# An antibody Fv against the ribonuclease P protein of Stackebrandtia

The starting design is an antibody Fv that sits over the C-terminal end of its target, the protein component of ribonuclease P from Stackebrandtia. Every structure and outcome here is computed, and none is measured.

Target: MLPAAARVRRSSEFAAVLKRGHRARRGSVVVHAGRRFPPGEAGARVGFIVSKAVGSAVTRNLVKRRLRGVAASHRENWPTDTDIVIRALPEAATTNFHRLEADVTGALTTILRRYS

Starting design: VH: EVQLQQSGPELVQPGASVKISCKTSGYTITDYIMHWVKQSHGKSLEWIGGINPEYDYISYKQSFKDKATLTVDKSSSTAYMELNSLTSEDSAVYYCATVGFLYWGQGTLVTVSA VL: DILLTQSPAILSVSPGERVSFSCRASQSVKRRLHWFQQRINGSPRLLIEYASILVSGIPSRFSGSGSGTDFTLTINSVESEDIADYYCQQVYGNVRTFGSGTKLEIK

Modelled complex:
Amino acid sequence: MLPAAARVRRSSEFAAVLKRGHRARRGSVVVHAGRRFPPGEAGARVGFIVSKAVGSAVTRNLVKRRLRGVAASHRENWPTDTDIVIRALPEAATTNFHRLEADVTGALTTILRRYS
Amino acid sequence: EVQLQQSGPELVQPGASVKISCKTSGYTITDYIMHWVKQSHGKSLEWIGGINPEYDYISYKQSFKDKATLTVDKSSSTAYMELNSLTSEDSAVYYCATVGFLYWGQGTLVTVSA
Amino acid sequence: DILLTQSPAILSVSPGERVSFSCRASQSVKRRLHWFQQRINGSPRLLIEYASILVSGIPSRFSGSGSGTDFTLTINSVESEDIADYYCQQVYGNVRTFGSGTKLEIK
């Protein structure tokens, strides 16, 4: 669904986005985004944080899979050289897929105006 | 409420320079790219360049790289564009825009007299 | 630089008609295409972000569609206040570009 090159993987990359990036909350998610500089031609990358506060391992895996699905559907809208981290809040455990998609899309649209 | 207030119209001679200001309010100038756009009379919009004040990074359309200079004074929340070596082809309305092009200044008319 | 071609140059319609604006890119811009309205003597106004996302406060009669190289802005029922020039813009590359524009006229 998401290729390895489209993922934020290293802990230093996560830390950079979370510490120095920008954030927006919408409903059951917090979205963080940070631009890589100087700009290259590398595409957007996405990472996910689903903590134990969200629920059981089964619940967390379901939430993470849903978030990956949302990212796979919308990633083409994202600017180049941008790392995005989507953090699930506990409410994500009981949020249906369409609401989750709207939450992610809304938060991300707000942040991406910084880079447009 | 976000506002971008541009400096007034300029009537200048060929070969001169002009510096247009774009004073911002209602948001933090370092949070967004400030863009500059040219519109010659009766013609389309042409992106000149953008400045990201957070990283002091500037990008220009190649045709404007030697024509325009973009700066930001963070303390006064004001963006500037300087146009040098003016010719009649530089006569246009110039806009500043920010927050992903959501907000635009009112435009500054520059007229280069023959 | 990515060239955006808008057609036609002029659309002339009656009030209440459905109208569509075309924008074609010289290479794929994915969904990173915006639409603007510019009324006479006014500054450009952002209508649609990312091909299809309606900006808050823009009337619901406006919609956008497309991806890759072929994009459409639609007004379902034209009103007199919609008389304006319409521009597409790509934000895929670091160098942004605008289309040549389409003028909307009311018969």

Binder residues are marked HC (heavy chain) or LC (light chain) and numbered sequentially along each chain. Unmarked residues belong to the target.

HC Y32, HC V99 and HC L102 surround R113 in the target's last helix. This arginine also forms a salt bridge with LC E49 and a backbone-to-backbone hydrogen bond with HC G100. HC D31 pairs with R114, HC I33 lies against Y115, and HC H35 and LC Y50 hydrogen-bond to S116. CDR-L1 covers a neighbouring patch at E76, N77 and P79.

## Round 1: HC Y32E and HC V99N

With HC Y32E and HC V99N, the design ranks far lower than the start. The CDR-H1 tyrosine lies against R113 and R114, and the CDR-H3 valine against R113. The variant has no reliable pose, perhaps because polar replacements cover the arginines' hydrocarbon stems poorly.

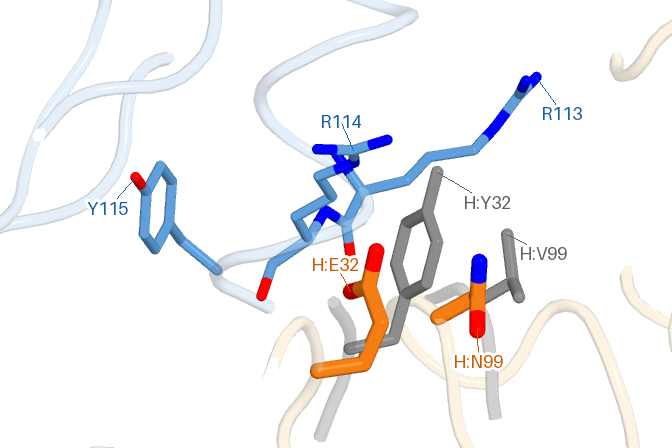
HC Y32E and HC V99N beside R113, R114 and Y115, with old side chains gray, new ones orange and target residues blue. Each close-up shows one of several predicted models, with close polar atoms joined by dashes; a bond that most other predictions lack is treated as absent in the text.

## Round 2: LC H34F and LC R96M

LC H34F and LC R96M leave predicted affinity about level and are not kept. The phenylalanine loses the histidine's marginal contact with S116. In CDR-L3, methionine gives up a hydrogen bond to the Y115 backbone and only grazes S116, suggesting that this bond is dispensable here.

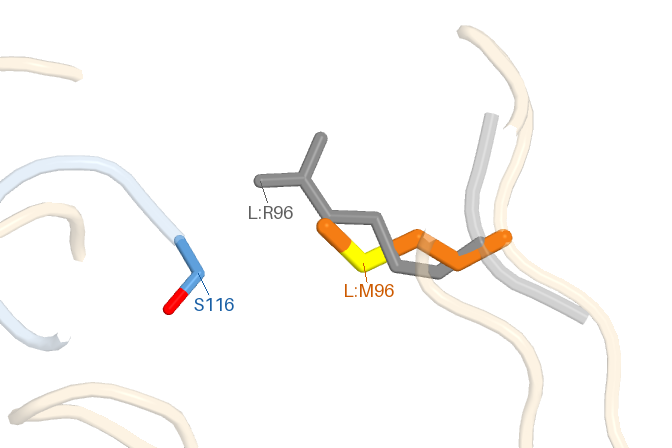
LC R96M near S116, with the old binder laid onto the new pose.

## Round 3: LC R31K and LC E49K

On making LC R31K and LC E49K, predicted affinity falls steeply. The original arginine rests on N77 and the framework glutamate pairs with R113, but the variant cannot be placed reliably. Charge reversal is the likelier cause, since it would set a lysine against a target arginine.

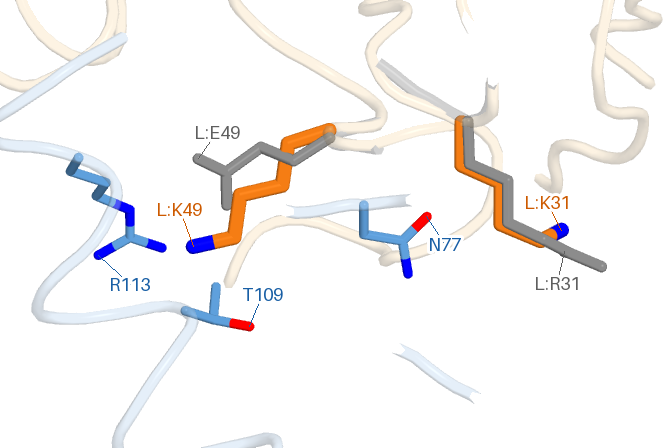
LC R31K and LC E49K overlaid on the earlier pose, near N77, T109 and R113.

## Round 4: HC G100T and LC Y50M

Together, HC G100T and LC Y50M are expected to hurt badly. No convincing pose emerges. A branched threonine may crowd the place where glycine bonds to the R113 backbone, while methionine lacks the ring and hydroxyl with which the CDR-L2 tyrosine meets L112 and S116.

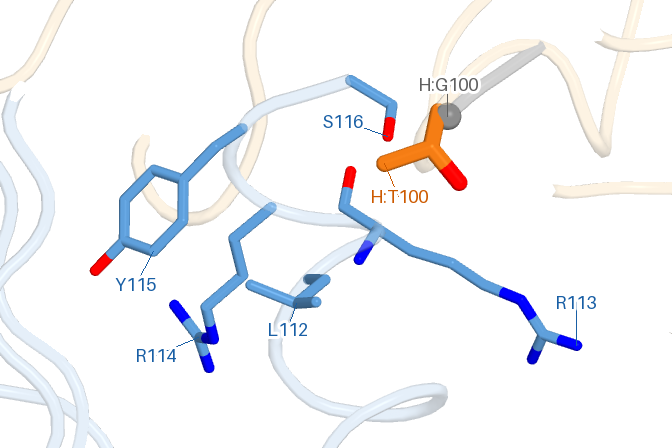
HC G100T overlaid on the earlier pose, beside L112 through S116.

## Round 5: HC G100W and LC R32F

The pair HC G100W and LC R32F ranks far below the start. Its placement is uncertain, so whether phenylalanine inherits the arginine's contacts with N77 and P79 is unknown. A second setback involving HC G100 suggests little room there, although neither round isolates it.

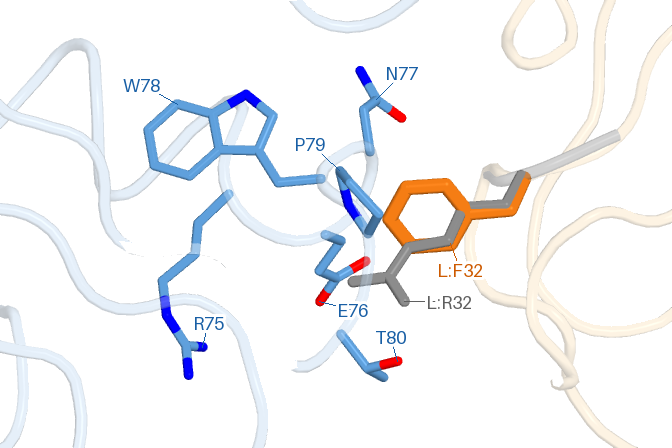
LC R32F overlaid on the earlier pose, beside R75 through T80.

## Round 6: HC Y32E and LC I53H

HC Y32E returns with LC I53H, and predicted affinity falls sharply. The complex again lacks a dependable pose. Since the CDR-L2 isoleucine only brushes T109, suspicion rests on losing the aromatic ring against R113 and R114.

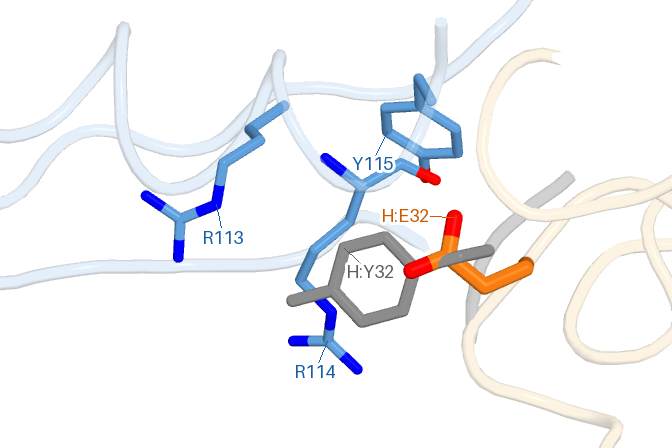
HC Y32E with R113, R114 and Y115.

## Round 7: HC I33W and LC I53S

Combining HC I33W with LC I53S gives a design that ranks lower. Tryptophan may be too bulky for the isoleucine's place against Y115, whereas serine replaces a residue with only a faint T109 contact. Without a trustworthy pose, this remains conjecture.

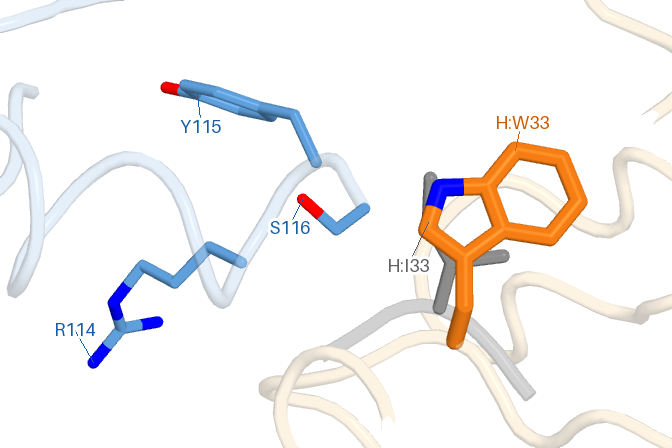
HC I33W beside R114, Y115 and S116.

## Round 8: HC F101L and LC R31K

HC F101L and LC R31K make little difference to the ranking, so the start remains the best design so far. Leucine loses a slight contact with S116, and lysine rests on N77 as arginine does. This tolerance points to LC E49K as the problem in round 3.

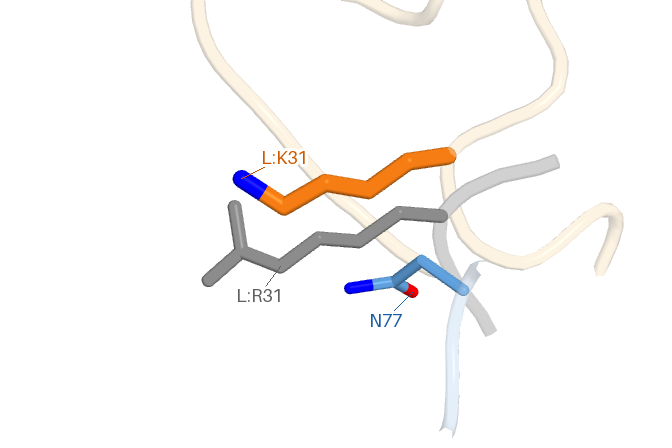
LC R31K next to N77.

## Round 9: LC E49Q and LC R96E

LC E49Q with LC R96E is expected to hurt greatly. Glutamine removes the charge that pairs with R113, and a glutamate side chain cannot donate a hydrogen bond to the Y115 backbone. No credible pose results. Round 2 tolerates losing that bond, so the missing salt bridge or the new negative charge is more suspect.

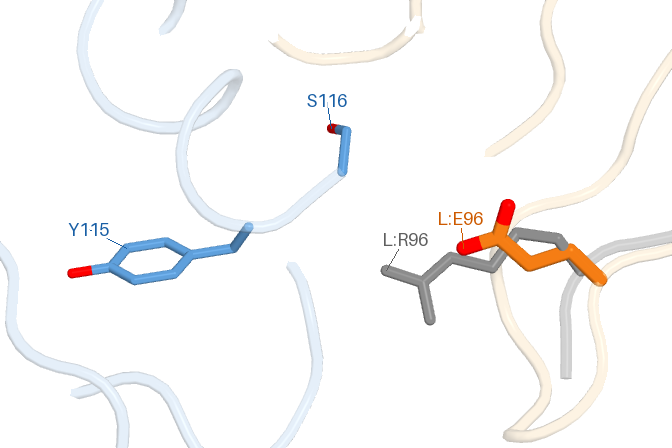
LC R96E overlaid on the earlier pose, near Y115 and S116.

## Round 10: LC I53N and LC V91R

With LC I53N and LC V91R, predicted affinity rises, and both are carried forward. Asparagine drops the faint T109 contact, while the CDR-L3 arginine just reaches S116 from a previously idle position. Elsewhere, HC Y55 meets R35 and LC N94 gains a backbone hydrogen bond with E41, but HC G100 loses its bond to R113 and LC Y50 leaves L112. These mixed changes do not clearly explain the gain.

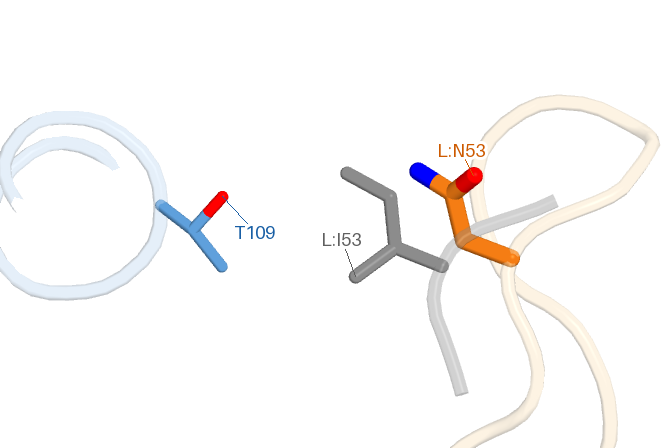
LC I53N near T109.

## Round 11: LC R32Q and LC G93P

Adding LC R32Q and LC G93P leaves the design about level with the best design so far, and neither is kept. Glutamine bonds to the N77 backbone, whereas arginine bonds to the E76 and W78 backbones and lies against P79. Proline settles against E41 and T80, while LC N94 loses its E41 bond. Gains and losses may cancel.

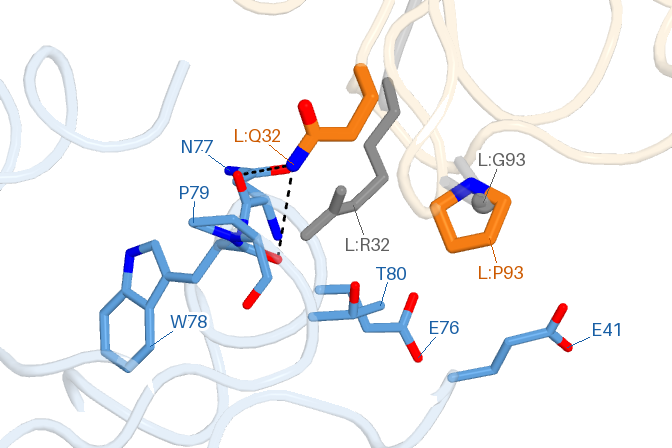
LC R32Q and LC G93P with E41 and E76 through T80.

## Round 12: LC R32P and LC V95I

LC R32P and LC V95I are expected to help, and this variant becomes the best design so far. Proline keeps the P79 contact without the arginine's hydrogen bonds, and LC position 95 has no stable target contact before or after.

The pose shifts, bringing LC Y50 against P79, T109 and L112. Hydrogen bonds from HC D31 to R114 and HC E54 to H22 disappear, as does the HC Y55 contact with R35. Better seating of LC Y50 may outweigh these losses, though neither replacement can be credited alone.

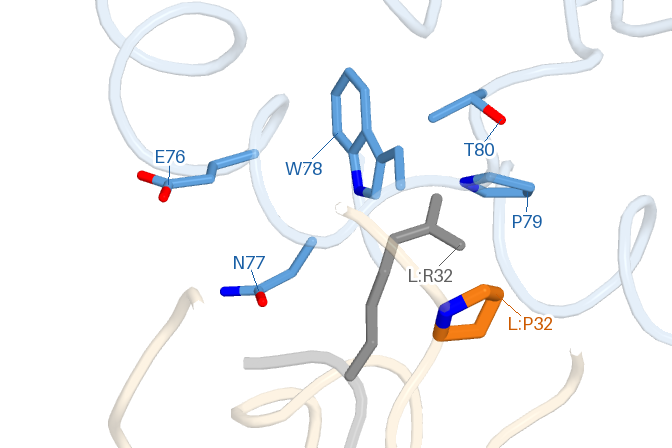
LC R32P beside E76 through T80.

## Round 13: HC I33L and LC P32K

After HC I33L and LC P32K, the design ranks far lower. Leucine retains Y115 and adds a backbone bond with R114, while lysine exchanges P79 for N77 and the W78 backbone. As the pose moves, CDR-H2 gains contacts with H22 and F37, but HC L102 leaves R113 and LC Y50 leaves P79 and T109. The added bonds apparently cannot repay the lost packing.

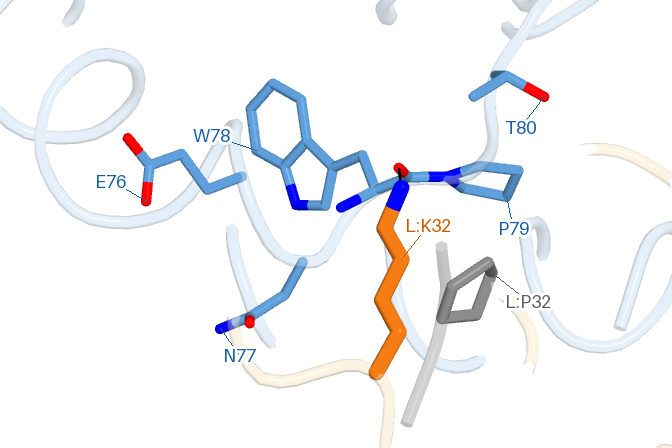
LC P32K beside E76 through T80.

## Round 14: HC V99I and LC P32E

With HC V99I and LC P32E, predicted affinity falls a long way. Isoleucine still meets R113, and glutamate keeps P79 while adding a salt bridge to R35. The pose shifts, however, and despite new contacts with N77 and T80, LC K30 loses E76, LC A51 loses N77 and LC Y50 loses T109. Disturbed light-chain seating is again a plausible cause.

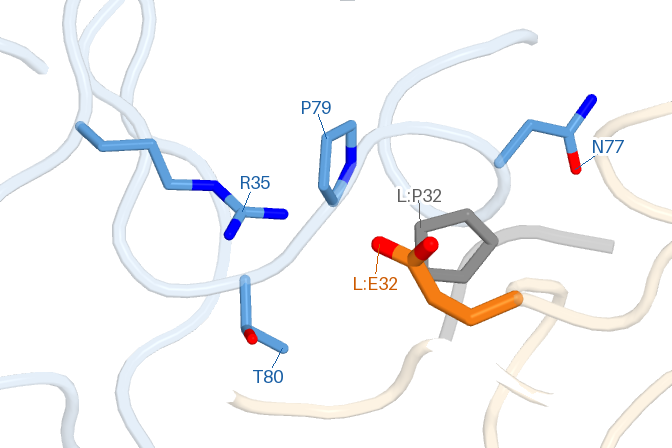
LC P32E with R35, N77, P79 and T80.

## Round 15: HC F101Y and LC Y50H

HC F101Y plus LC Y50H ranks far below the best design so far. The new tyrosine meets S116 more fully, and HC D31 regains its R114 hydrogen bond. Histidine keeps L112 but loses P79, T109 and the S116 bond, while LC N53 trades packing against T105 and T109 for a hydrogen bond to T109. The smaller ring probably cannot span this surface.

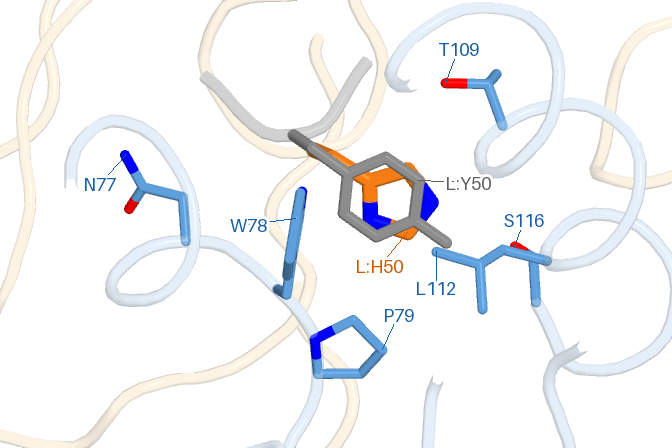
LC Y50H among P79, T109, L112 and S116.

## Round 16: LC E49R and LC Y50A

The replacements LC E49R and LC Y50A are expected to hurt severely. Arginine would oppose R113 where glutamate attracts it, and alanine removes the ring spanning P79, T109 and L112. Either could explain why no reliable pose is found.

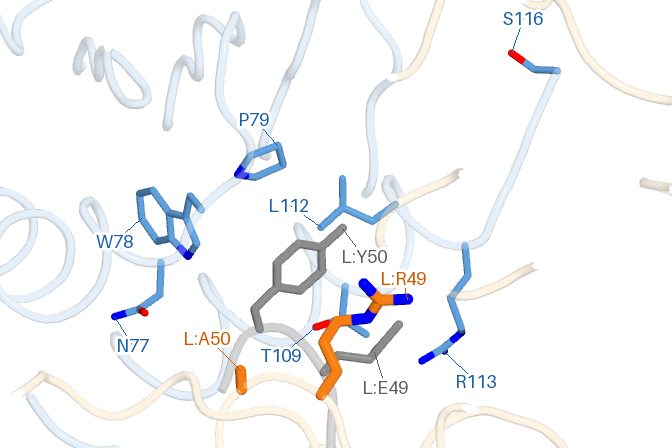
LC Y50A and LC E49R overlaid on the earlier pose, near P79, T109, L112, R113 and S116.

## What the target wants from a binder

The best design overall comes from round 12 and carries LC R32P, LC I53N, LC V91R and LC V95I. It ranks far higher than the start, and its interface is predicted with moderate confidence.

Final design: VH: EVQLQQSGPELVQPGASVKISCKTSGYTITDYIMHWVKQSHGKSLEWIGGINPEYDYISYKQSFKDKATLTVDKSSSTAYMELNSLTSEDSAVYYCATVGFLYWGQGTLVTVSA VL: DILLTQSPAILSVSPGERVSFSCRASQSVKRPLHWFQQRINGSPRLLIEYASNLVSGIPSRFSGSGSGTDFTLTINSVESEDIADYYCQQRYGNIRTFGSGTKLEIK

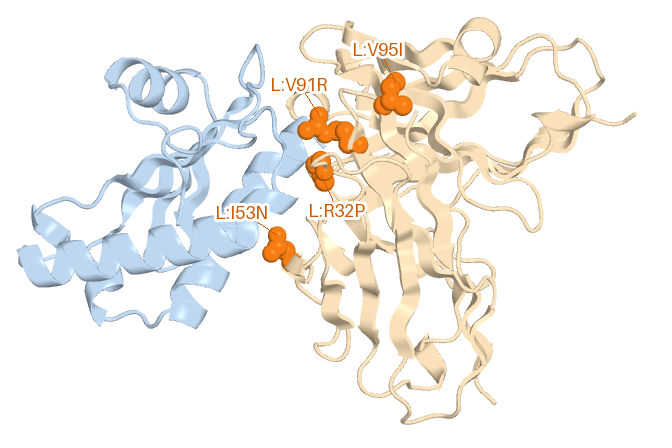
The final complex, with the target pale blue, the binder pale orange and side chains that differ from the start as orange spheres.

The predictions favor enclosing R113 with an acid at LC 49, an aromatic ring at HC 32, aliphatic side chains at HC 99 and HC 102, and glycine at HC 100. HC D31, HC I33 and HC H35 extend this hold along R114, Y115 and S116.

They also favor tyrosine at LC 50, bridging P79 and the last helix, with a compact proline at LC 32. Around this core, LC N53 lies against T105 and T109, and LC R91 pairs with D81 despite the nearby positive charge of R35.

Because replacements come in pairs, individual preferences remain inferences. The predictions argue against removing the acid at LC 49, shrinking LC Y50, putting glutamate at HC 32, or adding bulk at HC 100 or HC 33. They also disfavor extra hydrogen bonds or salt bridges that come at the cost of the central packing.